Designing a nanobody against CheD

A tryptophan on a helix, with arginines and acidic residues on the surface around it, marks this site on the probable chemoreceptor glutamine deamidase CheD of Formivibrio citricus. The binder is a nanobody, numbered sequentially along its chain. All structures and binding outcomes here are computed predictions, not measurements.

Target sequence: MNKRQEQGEAKRGAYLDPRFRLPLISLMPGEFQAGRGETGFTTLLGSCVAACIWDQDTGIGGMNHFLLPDSGDIDPTHAGWAKAARYGDHAMELLINKLIALGARREHLCAKLFGGGAVLAGSTSLIGERNAEFARRYLEIEGIQVMAQDLGGPLARQAYFFPANGEAFVRRITGTNRDLVMREIAFAKQLQQEETQGSVFLF

Starting nanobody: QVQLVESGGGLVQPGGSLRLSCAASRSLLGFLVLGWYRQAPGKERESVASHLLGKFIGYADSVKGRFTISRDNAKNTVYLQMNSLKPEDTAVYYCTTLAARERPDSWGQGTQVTVSS

Here is the predicted structure of the unmutated complex.
Amino acid sequence: MNKRQEQGEAKRGAYLDPRFRLPLISLMPGEFQAGRGETGFTTLLGSCVAACIWDQDTGIGGMNHFLLPDSGDIDPTHAGWAKAARYGDHAMELLINKLIALGARREHLCAKLFGGGAVLAGSTSLIGERNAEFARRYLEIEGIQVMAQDLGGPLARQAYFFPANGEAFVRRITGTNRDLVMREIAFAKQLQQEETQGSVFLF
Amino acid sequence: QVQLVESGGGLVQPGGSLRLSCAASRSLLGFLVLGWYRQAPGKERESVASHLLGKFIGYADSVKGRFTISRDNAKNTVYLQMNSLKPEDTAVYYCTTLAARERPDSWGQGTQVTVSS
Repeated sequence: MNKRQEQGEAKRGAYLDPRFRLPLISLMPGEFQAGRGETGFTTLLGSCVAACIWDQDTGIGGMNHFLLPDSGDIDPTHAGWAKAARYGDHAMELLINKLIALGARREHLCAKLFGGGAVLAGSTSLIGERNAEFARRYLEIEGIQVMAQDLGGPLARQAYFFPANGEAFVRRITGTNRDLVMREIAFAKQLQQEETQGSVFLF
Repeated sequence: QVQLVESGGGLVQPGGSLRLSCAASRSLLGFLVLGWYRQAPGKERESVASHLLGKFIGYADSVKGRFTISRDNAKNTVYLQMNSLKPEDTAVYYCTTLAARERPDSWGQGTQVTVSS
């Protein structure tokens, strides 16, 4: 069967964060989750982007964590960028479909965006820009208003999002985070390999 | 479902120029990727040029410096300006688009370009 790591629903349970005194679910790269209560979501972002999307009327909402596969360096033409855009489209589709399944209405959705930082060597600043631009453009095309953003720049971020009232918090992280860098490299490498191993959603 | 119609192909001598057009049945602003592929007889389709998110442009190495992708949003039209044409550019050229939540990608019928003395 399919052994590659796909973008999927985070399965780990919530923990109580002493700062917020609310349950939080932590998301790893390639994960998303949504909910209908006080539970929030958090994720550590380098060049990846988190889209925080919620229904303003119900407070149903969630967060994803993705990057575009870097097929542009290998195939900078339509084929490479189509693959990257399809991955990003799927990442957004999974989150939005989960929100709708929970009872959100598409016309009530709005968003906040975080990440897209230049946290790897200088060449990676373009990767973060592409991820951020994809998220902004996707939401614009889909008619989902971005209410706030903290994108780009040289710093990593820890983002927190609470769908019940749409509040988000960002802590910018100074200094080099080697664990984050290695994690993003591994995730990017995994995405480059998915087409050669997988038999699921291709094209 | 978007409809794409390519035009502007034809027979041209080596060193010549052609401009291909691709008319879309709806606004180009709604697409994530716009691009051009070509397929020569007996060969697989290959990507030629692409325009990601209206901001990032890429070209195959074999056409860099000779081909330019552009767009006119008011006319819902994507262009491929092809200069310094070579016999190896002979192919059917296809316009393609990628939209959010729509599968598969949309393709035109193609337009023939023949570079021959």

The starting design is the first lead, and each round mutates the current lead and is compared with it.

1. The F56L variant, modelled with the target, appears to be a much weaker binder. In the lead, this CDR2 phenylalanine rests against target R130 and E133; with leucine, no reliable pose emerges. A flat ring may cover the stems of those long side chains better than a smaller, branched group. F56 stays.

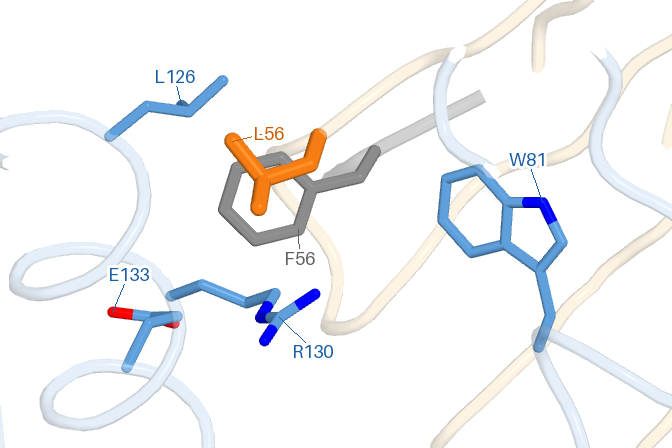
F56L near target W81, L126, R130 and E133, with the old side chain gray, the new one orange and target residues blue. In every panel, a dashed line is a polar contact in that particular model; the text counts only contacts that most of the models share.

2. Modeling suggests that with K55T the binder gains affinity. The CDR2 lysine lies against target E133 but also near the positive target R136, so threonine plausibly removes a repulsion, although it only grazes E133. Binder L32 gains contact with target Y138, and binder S50 hydrogen-bonds to the backbone of target A79 and W81, while binder V33 and Y37 lose contact with target H78. K55T is carried forward.

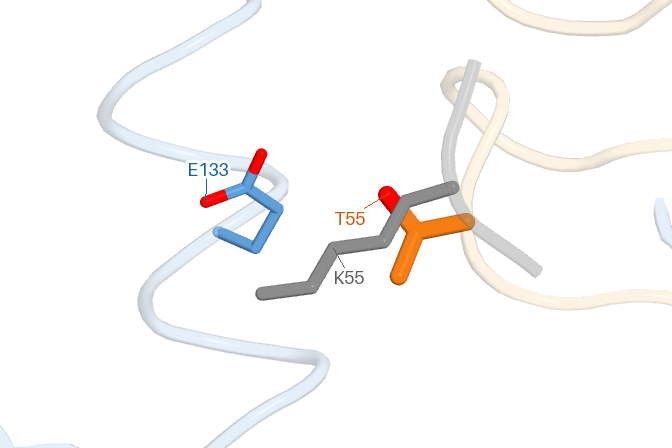
K55T beside target E133.

3. Put simply, G54P is predicted to make the binder stick more tightly. This CDR2 glycine has no lasting contact, whereas proline sits against target E133 and may also stiffen the loop. Binder L53 gives up target E133 and F134, but binder F31 gains a backbone hydrogen bond to target R137, and binder L32 and V33 reach target I141 and A82, respectively. G54P joins the lead.

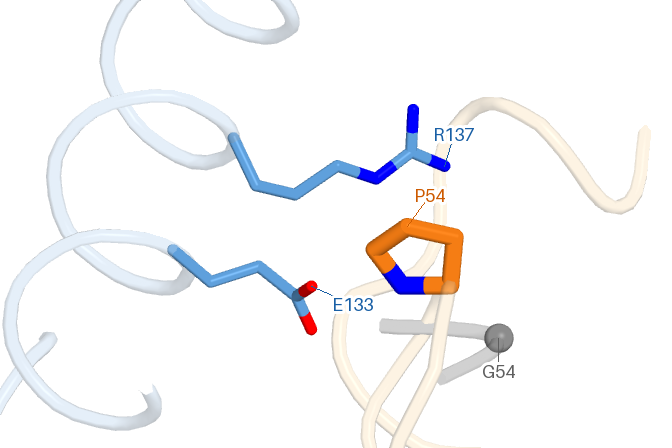
G54P with target E133 and R137.

4. For F31L, the prediction is a large step back from the current lead. This CDR1 residue bonds to target R137 through its backbone, which leucine shares, yet the variant has no dependable pose. The contacts do not explain this; perhaps the ring supports the loop's shape. F31 is retained.

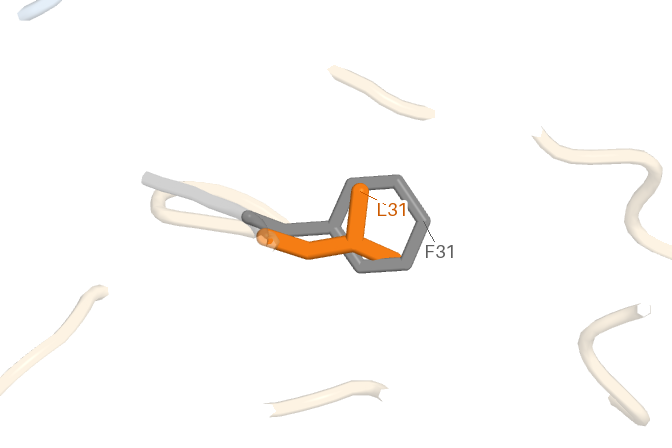
F31L, with the variant laid onto the earlier design's pose and no target residue close enough to draw.

5. What S50T and R101H together do to predicted binding is weaken it greatly. In the lead, S50 in CDR2 lies against target W81 and bonds to its backbone, while R101 in CDR3 forms a salt bridge with target E142. Threonine adds bulk, and histidine is shorter than arginine and mostly uncharged. Either could account for the lack of a credible pose, and neither is kept.

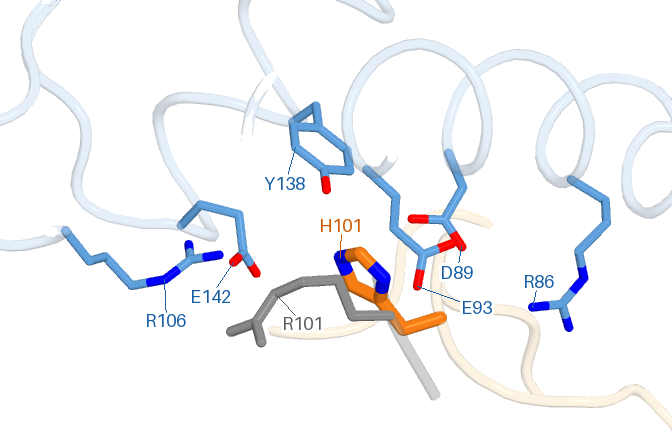
R101H, laid onto the earlier design's pose, near target D89, R106 and E142.

6. With L28G and T55S, modelled binding suffers badly. L28 in CDR1 only brushes target R137, while T55 in the current lead hydrogen-bonds to target E133 through both backbone and side chain. Serine keeps the hydroxyl, but both mutations could loosen their loops. The complex cannot be placed with confidence, and the two effects cannot be separated. The lead is unchanged.

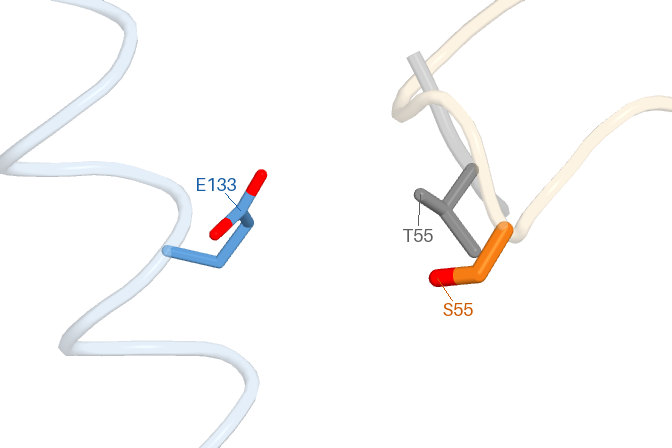
T55S beside target E133.

7. The S50M variant looks like a far weaker binder in the model. Methionine cannot replace the CDR2 serine's hydrogen bond to the backbone of target W81, and it finds no stable contact. Binder V33 also loses W81, and binder T55 loses its backbone bond to target E133. The position seems to have room for little more than a small hydroxyl side chain, so S50 stays.

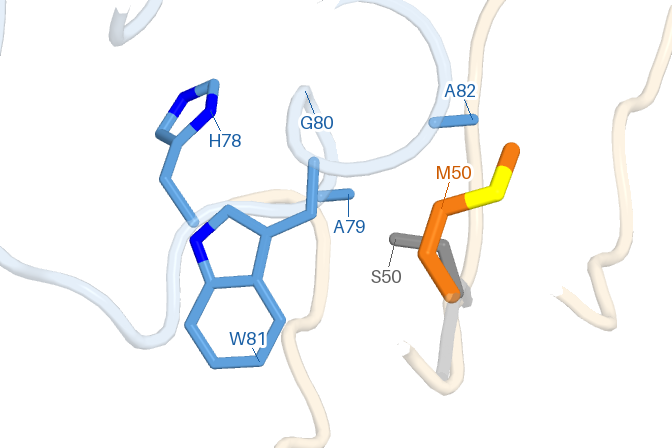
S50M alongside target residues H78 to A82.

8. Modeling suggests that A99Y costs the binder a great deal of affinity. The CDR3 alanine lightly touches target R86 and D89, and tyrosine makes no lasting contact at all. Binder L32 trades target Y138 for D89, binder L98 leaves target A82, and binder R103 loses its salt bridge to target D89. The bulky ring probably displaces its neighbours, and it is dropped.

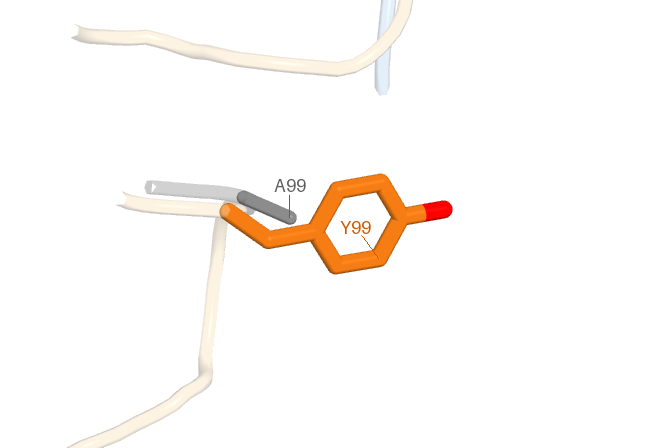
A99Y, with no target residue close enough to draw.

9. F56E is expected to make the binder stick far less tightly. The CDR2 ring now contacts target W81, E129, R130 and E133, and glutamate yields no trustworthy pose. A negative charge near two target glutamates is probably unwelcome, but neutral leucine also fares badly, so losing the aromatic surface is the likelier common cause. The lead keeps F56.

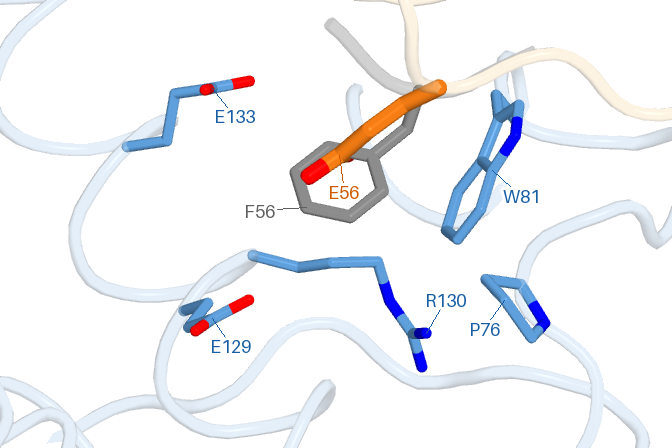
F56E, laid onto the earlier design's pose, near target W81, E129, R130 and E133.

10. For L29D with G30S, the prediction is an improvement on the current lead. In CDR1, position 29 keeps its backbone hydrogen bond to target R137, and position 30, which skimmed target R137 and I141, now skims only I141. Binder Y59 loses a backbone bond to target T77. These contacts do not explain the gain. Aspartate may suit the nearby positive charge, or serine may steady the loop, but neither is tested alone. Both are carried forward.

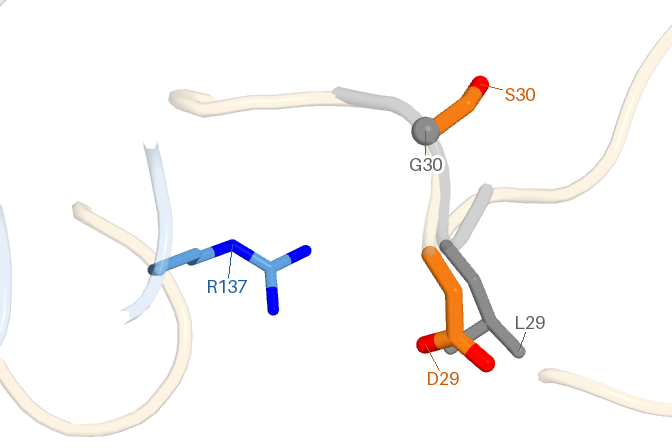
L29D and G30S near target R137.

11. The computed effect of L98R with D105E, both in CDR3, is to weaken binding sharply. L98 lies across target A82, A85 and R86; arginine keeps only R86 and bridges to target D89, while binder R103 loses its own bridge to D89. The longer glutamate at 105 gives up aspartate's salt bridge with target R86, and binder E102 loses its backbone bond there too. The new ion pair seems a poor trade, though neither mutation can be blamed alone. Both are discarded.

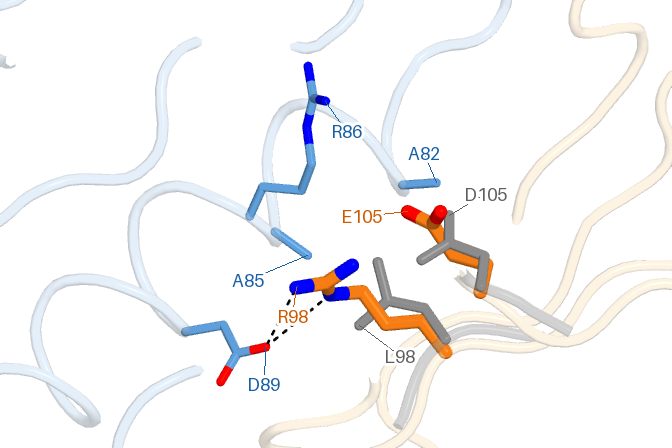
L98R and D105E with target A82, A85, R86 and D89.

12. As for R101G, predicted binding suffers. Glycine preserves this CDR3 position's backbone hydrogen bond to target D89, but loses the salt bridge to target E142 and the contact with target R106. Binder L98 also leaves target A82, and binder E102 loses its bond to target R86. Arginine's reach and charge apparently outweigh any repulsion from R106, so R101 stays.

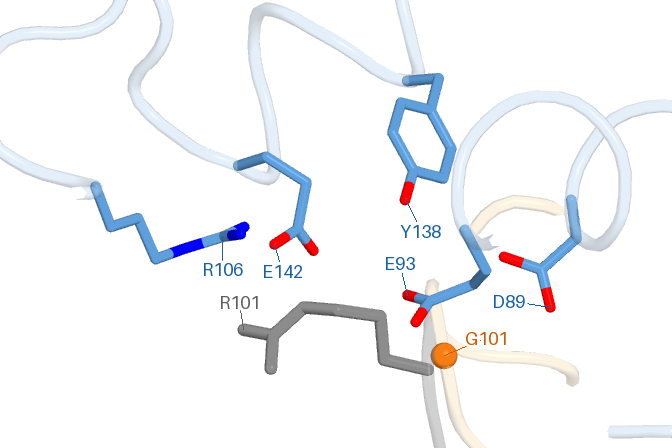
R101G near target D89, R106 and E142.

13. Modelled in the complex, the G58A and D105W variant appears to be a weaker binder. Alanine in CDR2 rests on target W81, which glycine barely reaches, and tryptophan in CDR3 lies against target A82, R86 and F201. However, the salt bridge from binder D105 to target R86 disappears, as does binder E102's backbone bond to it. Added packing may not repay those polar losses, though the mutations are not separated. Neither is adopted.

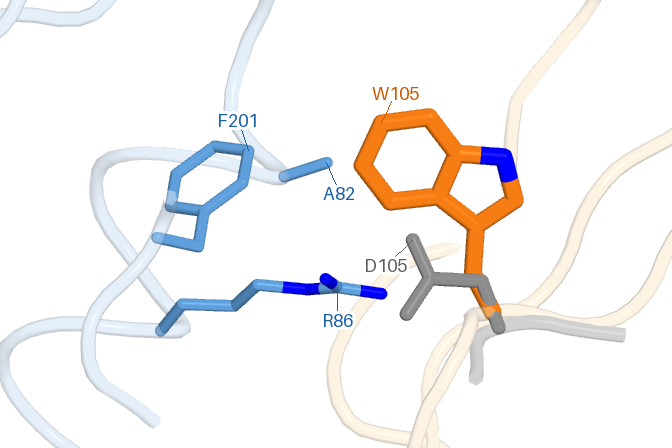
D105W with target A82, R86 and F201.

14. Modeling suggests that with L52F the binder loses much of its affinity. The CDR2 leucine contacts target W81 and R130, and phenylalanine adds target L68, A85 and F134. Yet binder S50 loses its bond to the backbone of target A79, and binder E102 loses its bond to target R86. The larger ring may wedge the surfaces out of register, so more contact need not mean a better fit. L52 remains.

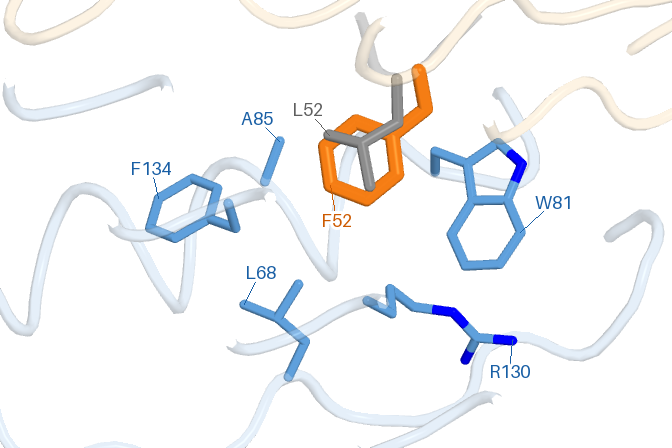
L52F among target L68, W81, A85, R130 and F134.

15. L28R is predicted to make the binder hold on far less tightly. The CDR1 leucine is in only faint contact with target R137, and arginine leaves no convincing pose. Charge repulsion is possible, but the variant with glycine here also fares badly, so leucine may instead support the loop. The lead keeps L28.

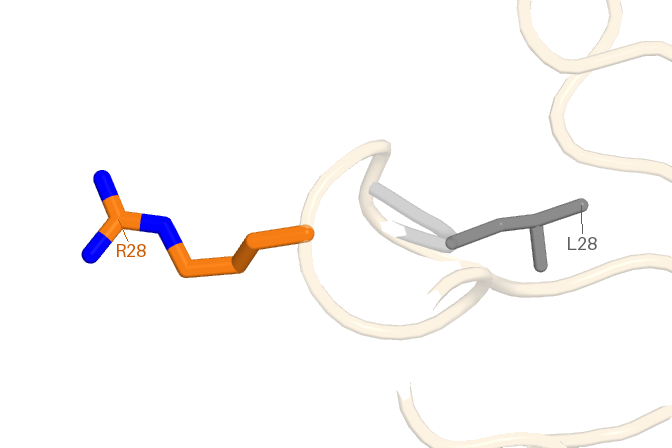
L28R, laid onto the earlier design's pose, with no target residue close enough to draw.

The best design is the lead from round 10, carrying L29D, G30S, G54P and K55T. It is predicted to bind far better than the start, with a confidently modelled interface.

Final nanobody: QVQLVESGGGLVQPGGSLRLSCAASRSLDSFLVLGWYRQAPGKERESVASHLLPTFIGYADSVKGRFTISRDNAKNTVYLQMNSLKPEDTAVYYCTTLAARERPDSWGQGTQVTVSS

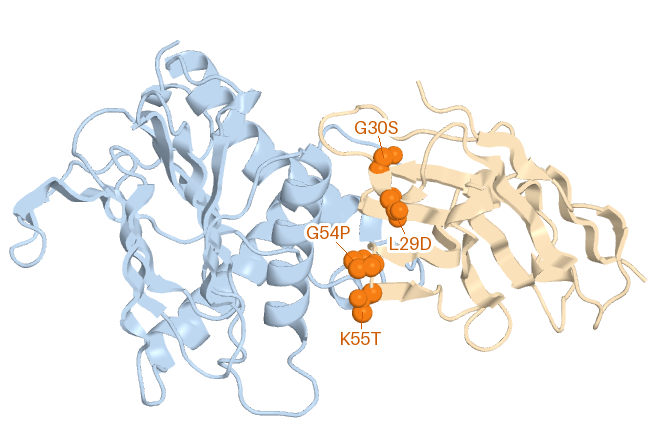
The final complex, with the target pale blue, the binder pale orange and side chains that differ from the start as orange spheres.

What does this target want? Around target W81, the predictions favor a small hydrogen-bonding serine at binder position 50, leucine at 52 and an aromatic ring at 56. Beside target E133, they favor proline at 54 and neutral threonine at 55. In CDR1, the favored design bonds to target R137 through the backbone of D29 and F31, retains L28 and the ring at 31, and sets nonpolar L32 against target F134, Y138 and I141.

In CDR3, the predictions favor leucine at 98 over target A82 and A85, a small residue at 99, and complementary charges: binder R101 with target E142, binder R103 with target D89 and E93, and binder D105 with target R86. They disfavor extra bulk at 50, 52 and 99, positive charge at 28 or 55, and new contacts bought at the expense of existing hydrogen bonds and salt bridges.